Interviewer: We start with a 66-residue minibinder against methylated-DNA--protein-cysteine methyltransferase from Bacilli.

Target: MDILYVDTLTYAQGNMYIIASDEGLVYIGTPNAPFEEVEVWAKKPFKGYRFEENKEKLQQYVKQLTAYFNKELTEFDVPIHVKGTPFQLAVWEALKELSYGTTTTYSDIAHRIGNPKAVRAVGSAIGANPILAIIPCHRVIGKDGKLTGFRSGLAMKEFLLELERA

Starting design: MSEYERAVAEVERILARFGGEVERLPDDEEYQAFLELVRAGELDADEINEIARMLRADLEEARRRQ

The two are predicted to dock like this:
């Protein structure tokens, strides 16, 4: 039985659910989405679980995310504990290496993970990113400006990119 | 038939249509890389289905240009 601790992050554009276990952050909900989204998401990576609202358990994540949205933090150092396929995990690890305020391409990520020709599979994994901002999927852009593979939508991706501009 | 097995079968069905309906697969190297990931068990059914949807779109595009 896993306990999934819940809090919300409030920022200028609305709010998001923040979900963590004792092992680390596991999910950030789509901005302004209902809690039902979290319930649907949890069914795949977890077999037995319950939700528990717990501001204290979530404090470190909410604090750093708040600082990030206020342009007061450029590097996260909170634990994350995501579940995914071997391919997803490889892609998400490569994303974590991307520096604040920089961008790269889907093809570059495919090269970094040793599958240089698997570009659309990389796009799919990027779109499945469960932890907005901290796993920086917004820093990957298409050659023609395509923003496919971003769960939280084009507006949020553009917002995060603008936020990171000096 | 499991969700995974259905997803793999759908990819195989799309492949057969490419071989019969269009002269050349677009992005053939990317497609082969995808098949290698499927064979290695690196992807789940959701990933396979999403990529299959992209392949189906490629097939329709190739048919229009032919």
């Amino acid at each position: 039985m896993d306990i999934l601790y819940v809090d919300t992050l409030t920022y200028a554009q609305g709010n998001m659910y923040i979900i963590a276990s004792d092992e680390g952050l596991v999910y950030i909900g789509t901005p302004n989405a209902p809690f039902e989204e979290v319930e649907v998401w949890a069914k795949k990576p977890f077999k037995g679980y319950r939700f528990e609202e717990n501001k204290e358990k979530l404090q470190q994540y909410v604090k750093q995310l708040t600082a990030y949205f206020n342009k007061e933090l450029t590097e996260f150092d909170v634990p994350i504990h995501v579940k995914g396929t071997p391919f997803q995990l490889a892609v998400w690890e490569a994303l974590k290496e991307l520096s604040y305020g920089t961008t790269t391409t889907y093809s570059d990520i495919a090269h970094r993970i040793g599958n240089p020709k698997a570009v659309r599979a990389v796009g799919s994994a990027i779109g499945a990113n469960p932890i907005l901002a901290i796993i920086p999927c917004h820093r990957v852009i298409g050659k023609d400006g395509k923003l496919t593979g971003f769960r939280s939508g084009l507006a949020m991706k553009e917002f995060l990119l603008e936020l990171e501009r000096a | 038939m499991s969700e995974y097995e259905r997803a793999v079968a759908e990819v195989e069905r799309i492949l057969a249509r490419f071989g019969g309906e269009v002269e050349r697969l677009p992005d053939d190297e990317e497609y082969q890389a995808f098949l290698e990931l499927v064979r290695a068990g690196e992807l789940d059914a959701d990933e396979i289905n999403e990529i299959a949807r992209m392949l189906r779109a490629d097939l329709e595009e190739a048919r229009r240009r032919q």

How does the binder sit?

Designer: All structures and outcomes here are computed predictions, with no binding measured. The binder's D27, E30 and D58 form salt bridges with target R120, while its L37 and L43 rest against target F87. Its D44 and D46 pair with target K44. Helix 2 also meets target K117 and A118, and helix 3 meets target T85, Q88, A121 and S124. This design is our template until a variant improves on it.

Interviewer: What does E29D do in helix 2?

Designer: The modelled interface is essentially unchanged, so the template stays. Either acid lies against target K117, suggesting that the shorter one reaches far enough.

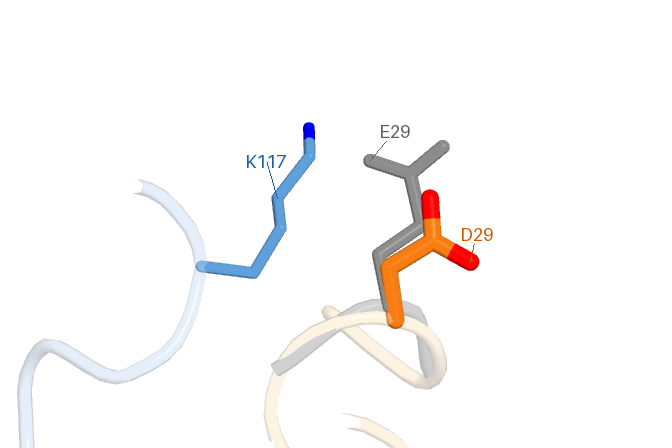
E29D beside target K117, with the old side chain gray, the new one orange and target residues blue. Here and below, any dashes link polar atoms that lie close in one sampled model; the text goes by what most predictions agree on, which may be fewer bonds.

Interviewer: And E47P, in helix 3?

Designer: The modelled interface deteriorates sharply. Glutamate hydrogen-bonds to target T85 and touches Q88, whereas the proline variant cannot be placed reliably. Proline removes the polar group and probably disturbs the helix.

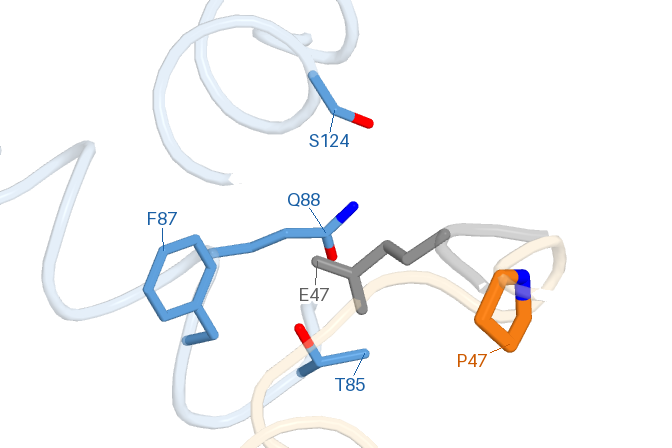
E47P laid onto the template's pose, with target T85, F87, Q88 and S124.

Interviewer: What about D46Y next door?

Designer: It makes the modelled interface deteriorate. A salt bridge to target K44 gives way to a glancing contact, and backbone hydrogen bonds with target R120 and F87 disappear. Extra packing around R120 apparently cannot compensate.

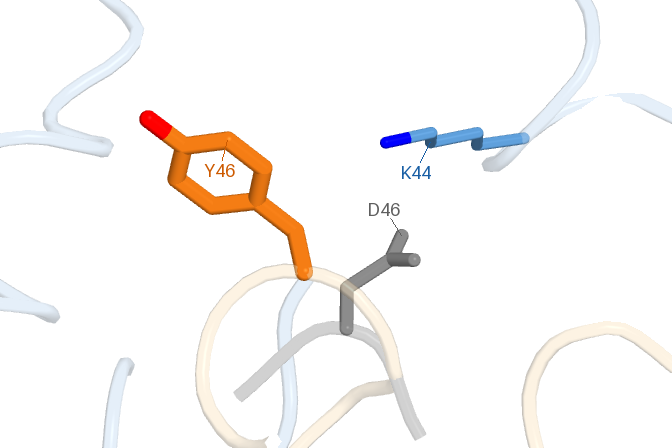
D46Y beside target K44.

Interviewer: How does A33H fare in helix 2?

Designer: There is a large deterioration in the modelled interface. Histidine keeps alanine's contacts with target K117 and A118 and adds a hydrogen bond to N115, so the contacts don't explain it. Crowding is one possibility.

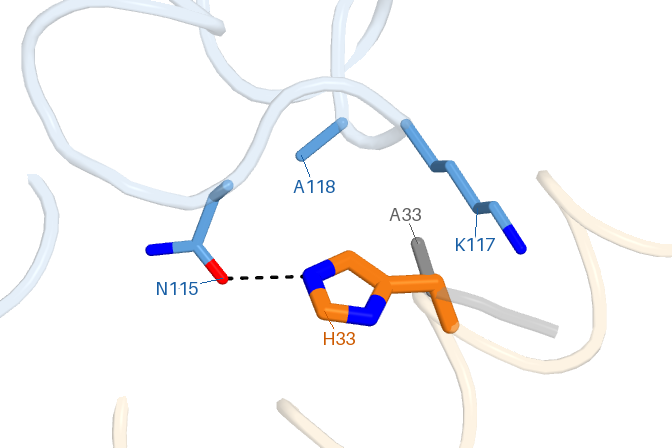
A33H with target N115, K117 and A118.

Interviewer: What happens with D58W in helix 3?

Designer: The modelled interface deteriorates greatly. Aspartate pairs with target R120, and with tryptophan no dependable binding arrangement emerges. A bulky, neutral ring may be a poor substitute beside that charge.

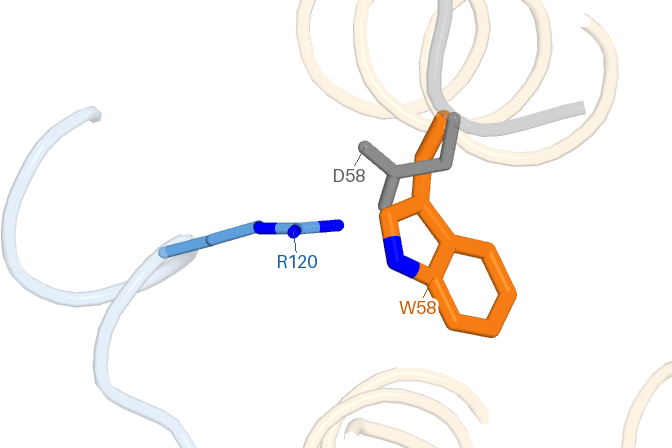
D58W beside target R120.

Interviewer: And E42Q, in the loop between these helices?

Designer: The modelled interface improves, and this variant becomes the template. Glutamine keeps the backbone hydrogen bond with target F87 and adds contact with P86. A neutral amide may settle against proline's ring more easily than a charged group.

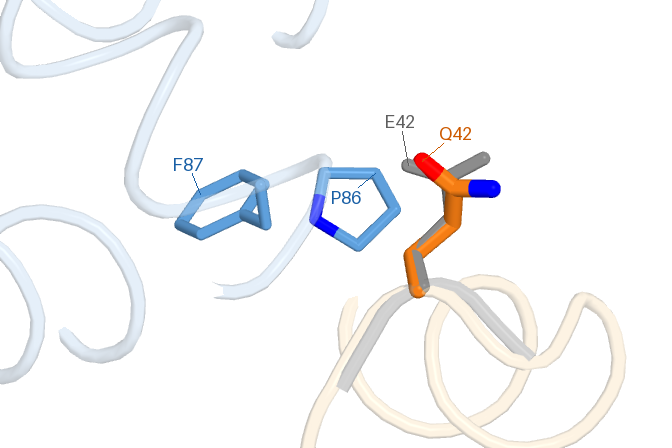
E42Q with target P86 and F87.

Interviewer: What does L43E do in the same loop?

Designer: It causes the modelled interface to deteriorate severely. Leucine sits against target F87, while the glutamate variant has no trustworthy placement. Putting a charge against that hydrophobic ring is probably costly.

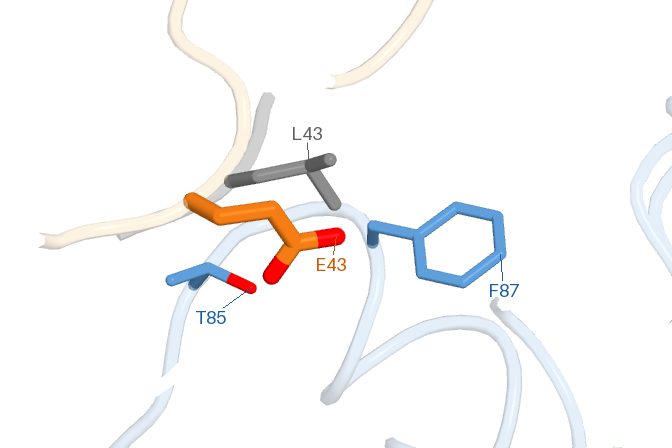
L43E with target T85 and F87.

Interviewer: How about M54A in helix 3?

Designer: This improves the modelled interface and joins E42Q in the template. Methionine leans on target R120, which alanine hardly reaches. Binder D44 and E47 gain hydrogen bonds to target Q88, although binder E30 and Q42 lose theirs to the target backbone. The binder may be settling differently.

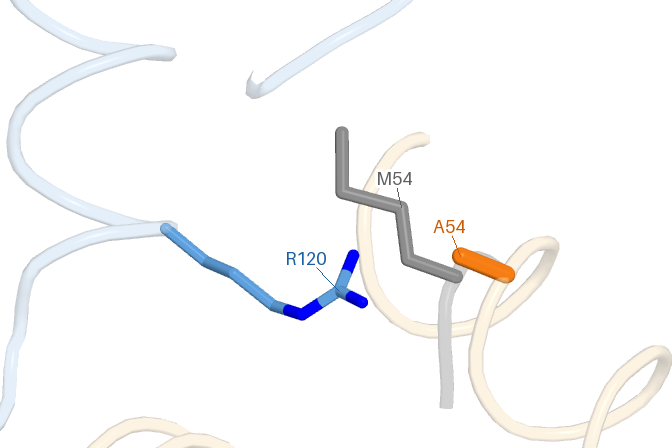
M54A beside target R120.

Interviewer: And A54I at that same position?

Designer: The modelled interface deteriorates markedly. Isoleucine restores packing against target R120, but binder D27 and E30 lose their salt bridges to it. The rigid, branched side chain may interfere with the arginine's other partners.

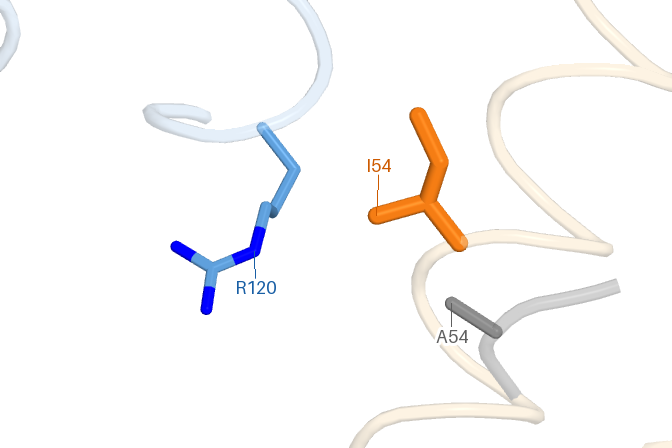
A54I beside target R120.

Interviewer: What comes of E30F in helix 2?

Designer: A steep deterioration of the modelled interface. Phenylalanine cannot replace glutamate's salt bridge to target R120, and the binder's position becomes uncertain. Both lost charge and added bulk could contribute.

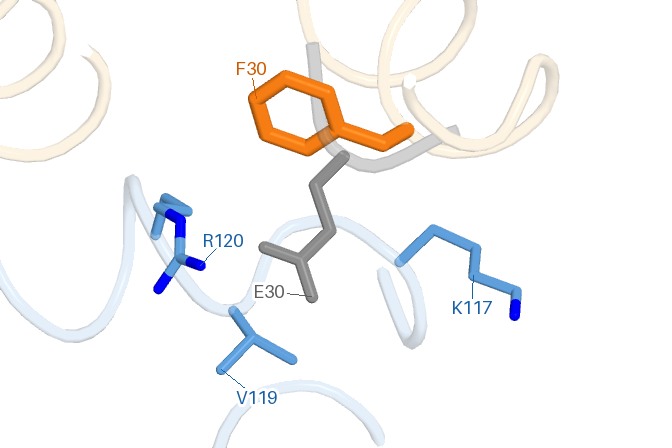
E30F with target K117, V119 and R120.

Interviewer: What about A33S?

Designer: With serine, the modelled interface deteriorates. Contact with target K117 remains, but alanine's contact with target A118 goes, as do the binder's hydrogen bonds to Q88. This spot seems to suit a small, nonpolar group.

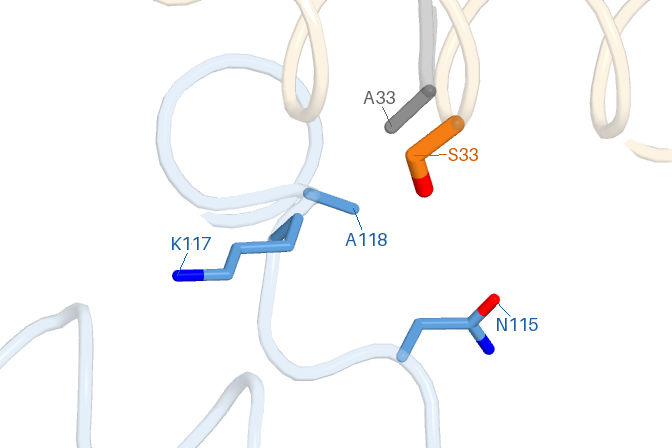
A33S with target N115, K117 and A118.

Interviewer: How does the loop substitution D44H fare?

Designer: The modelled interface deteriorates substantially. Histidine keeps the hydrogen bond to target Q88 and touches T85, but gives up the salt bridge to target K44. That missing charge pair is the likely cause.

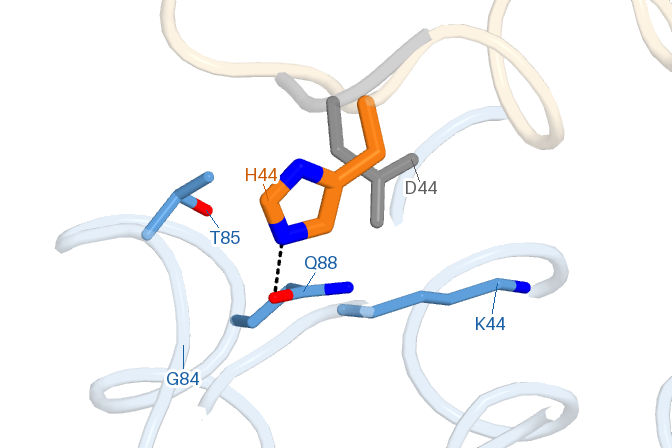
D44H with target K44, G84, T85 and Q88.

Interviewer: And E29P?

Designer: Here the modelled interface deteriorates heavily. Proline still touches target K117 but lacks the salt bridge glutamate makes in this template, and binder D27 and Y31 lose contacts with target R120. Since aspartate is tolerated in the starting design, lost charge or a constrained backbone seems likelier than lost length.

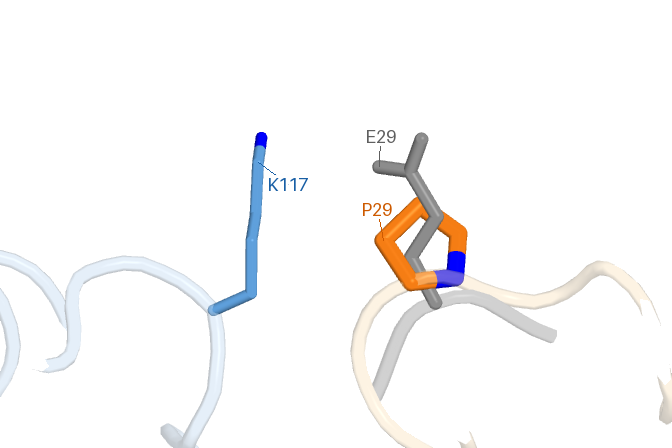
E29P beside target K117.

Interviewer: What does E30D do?

Designer: It improves the modelled interface, so the template now carries it too. Glutamate's salt bridge to target R120 is exchanged for a hydrogen bond to that residue's backbone, plus packing against V119 and R120. The shorter acid seems to fit more snugly against the main chain.

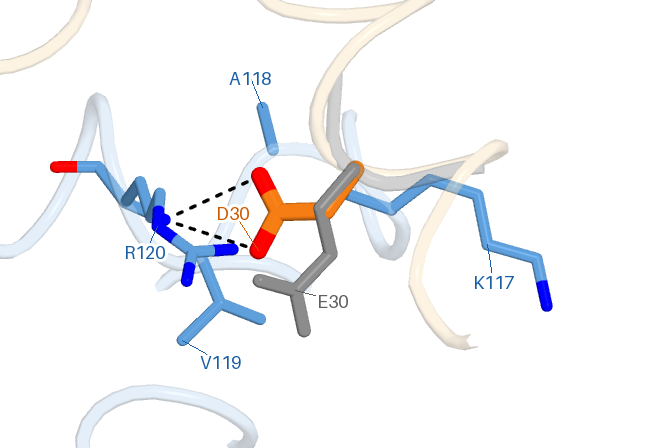
E30D with target K117, A118, V119 and R120.

Interviewer: And D30Y from there?

Designer: The modelled interface deteriorates drastically. Aspartate's hold on the backbone of target R120 gives way to an unresolved binding arrangement. Together with E30F, this suggests that aromatic rings fit poorly here.

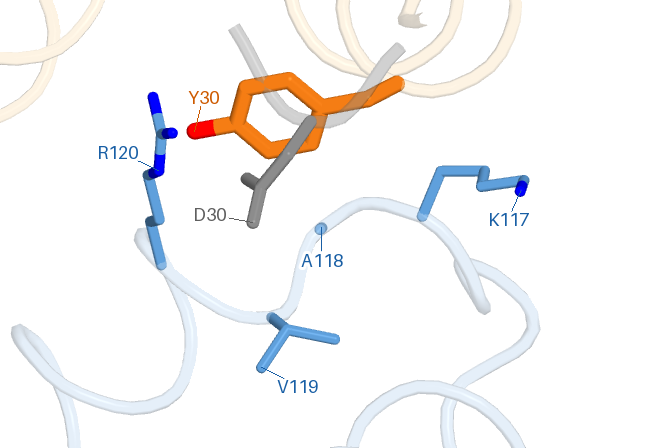
D30Y with target K117, A118, V119 and R120.

Interviewer: What happens with E50A in helix 3?

Designer: A major deterioration of the modelled interface follows. Glutamate hydrogen-bonds to target S124, which alanine only grazes, and the binder's hydrogen bonds to target Q88 also vanish. The S124 bond may help position the helix.

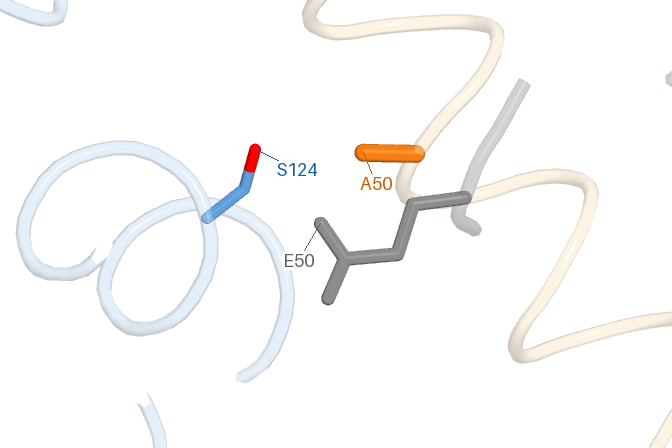
E50A beside target S124.

Interviewer: What about putting methionine back, with A54M?

Designer: The modelled interface holds about level, and the template keeps alanine. Methionine regains packing against target R120 without evident benefit. Alanine's earlier advantage may therefore depend on its surroundings, since binder residue 30 is now aspartate.

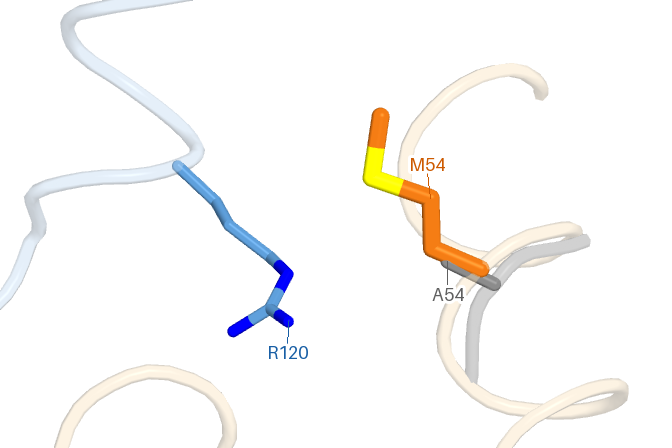
A54M beside target R120.

Interviewer: How does L37V fare in helix 2?

Designer: The modelled interface deteriorates strongly. Both side chains touch target F87, but with valine, binder D44 loses its hydrogen bond to target Q88, and both D44 and E47 pick up contacts with target T85. The shorter side chain may shift the binder, and valine is also less suited to helices.

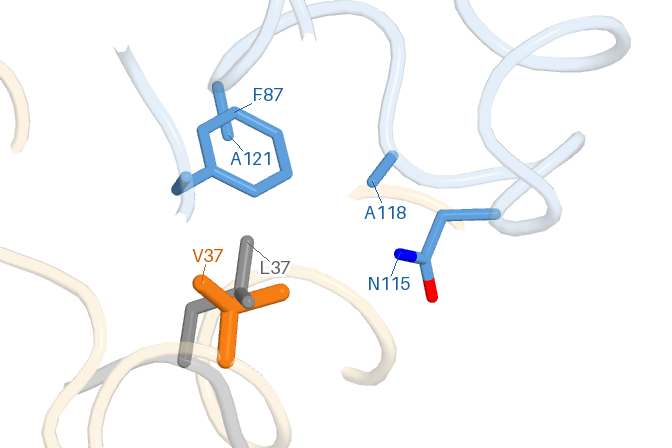
L37V with target F87, N115, A118 and A121.

Interviewer: Which design comes out best overall?

Designer: The one carrying E30D+E42Q+M54A. Its modelled interface is greatly improved over the start and is predicted with confidence.

Its sequence is: MSEYERAVAEVERILARFGGEVERLPDDEDYQAFLELVRAGQLDADEINEIARALRADLEEARRRQ

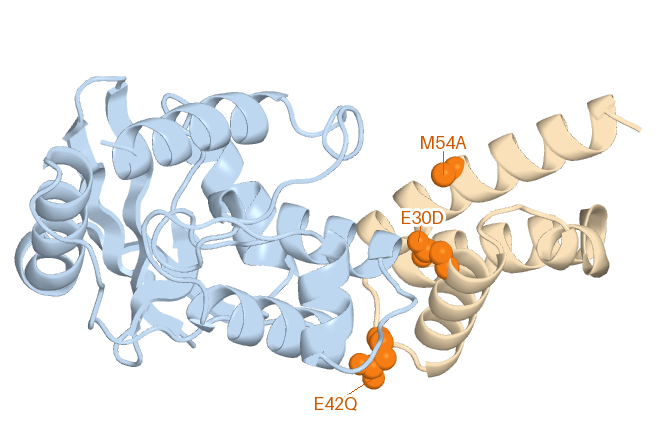
The final complex, with the target pale blue, the binder pale orange and the side chains of E30D+E42Q+M54A as orange spheres.

Interviewer: So what does this target want from a binder?

Designer: The predictions favor a hydrophobic contact at target F87, surrounded by acidic and polar partners. On the binder, that means leucines at 37 and 43 for F87, and neutral glutamine at 42 beside target P86. They favor aspartate at 30 for the backbone of target R120, with D27 pairing with its side chain, and an acid at 29 beside target K117. Binder aspartates at 44 and 46 suit target K44, while glutamates at 47 and 50 hydrogen-bond to target Q88 and S124. Alanine is preferred at 33, and either alanine or methionine serves at 54 once D30 is present.

The predictions disfavor proline at binder positions 29 and 47, rings in place of the acids at 30, 44, 46 and 58, and glutamate at 43. They also argue against valine at 37, isoleucine at 54, alanine at 50, and serine or histidine at 33, where even an added hydrogen bond comes with a poorer modelled interface.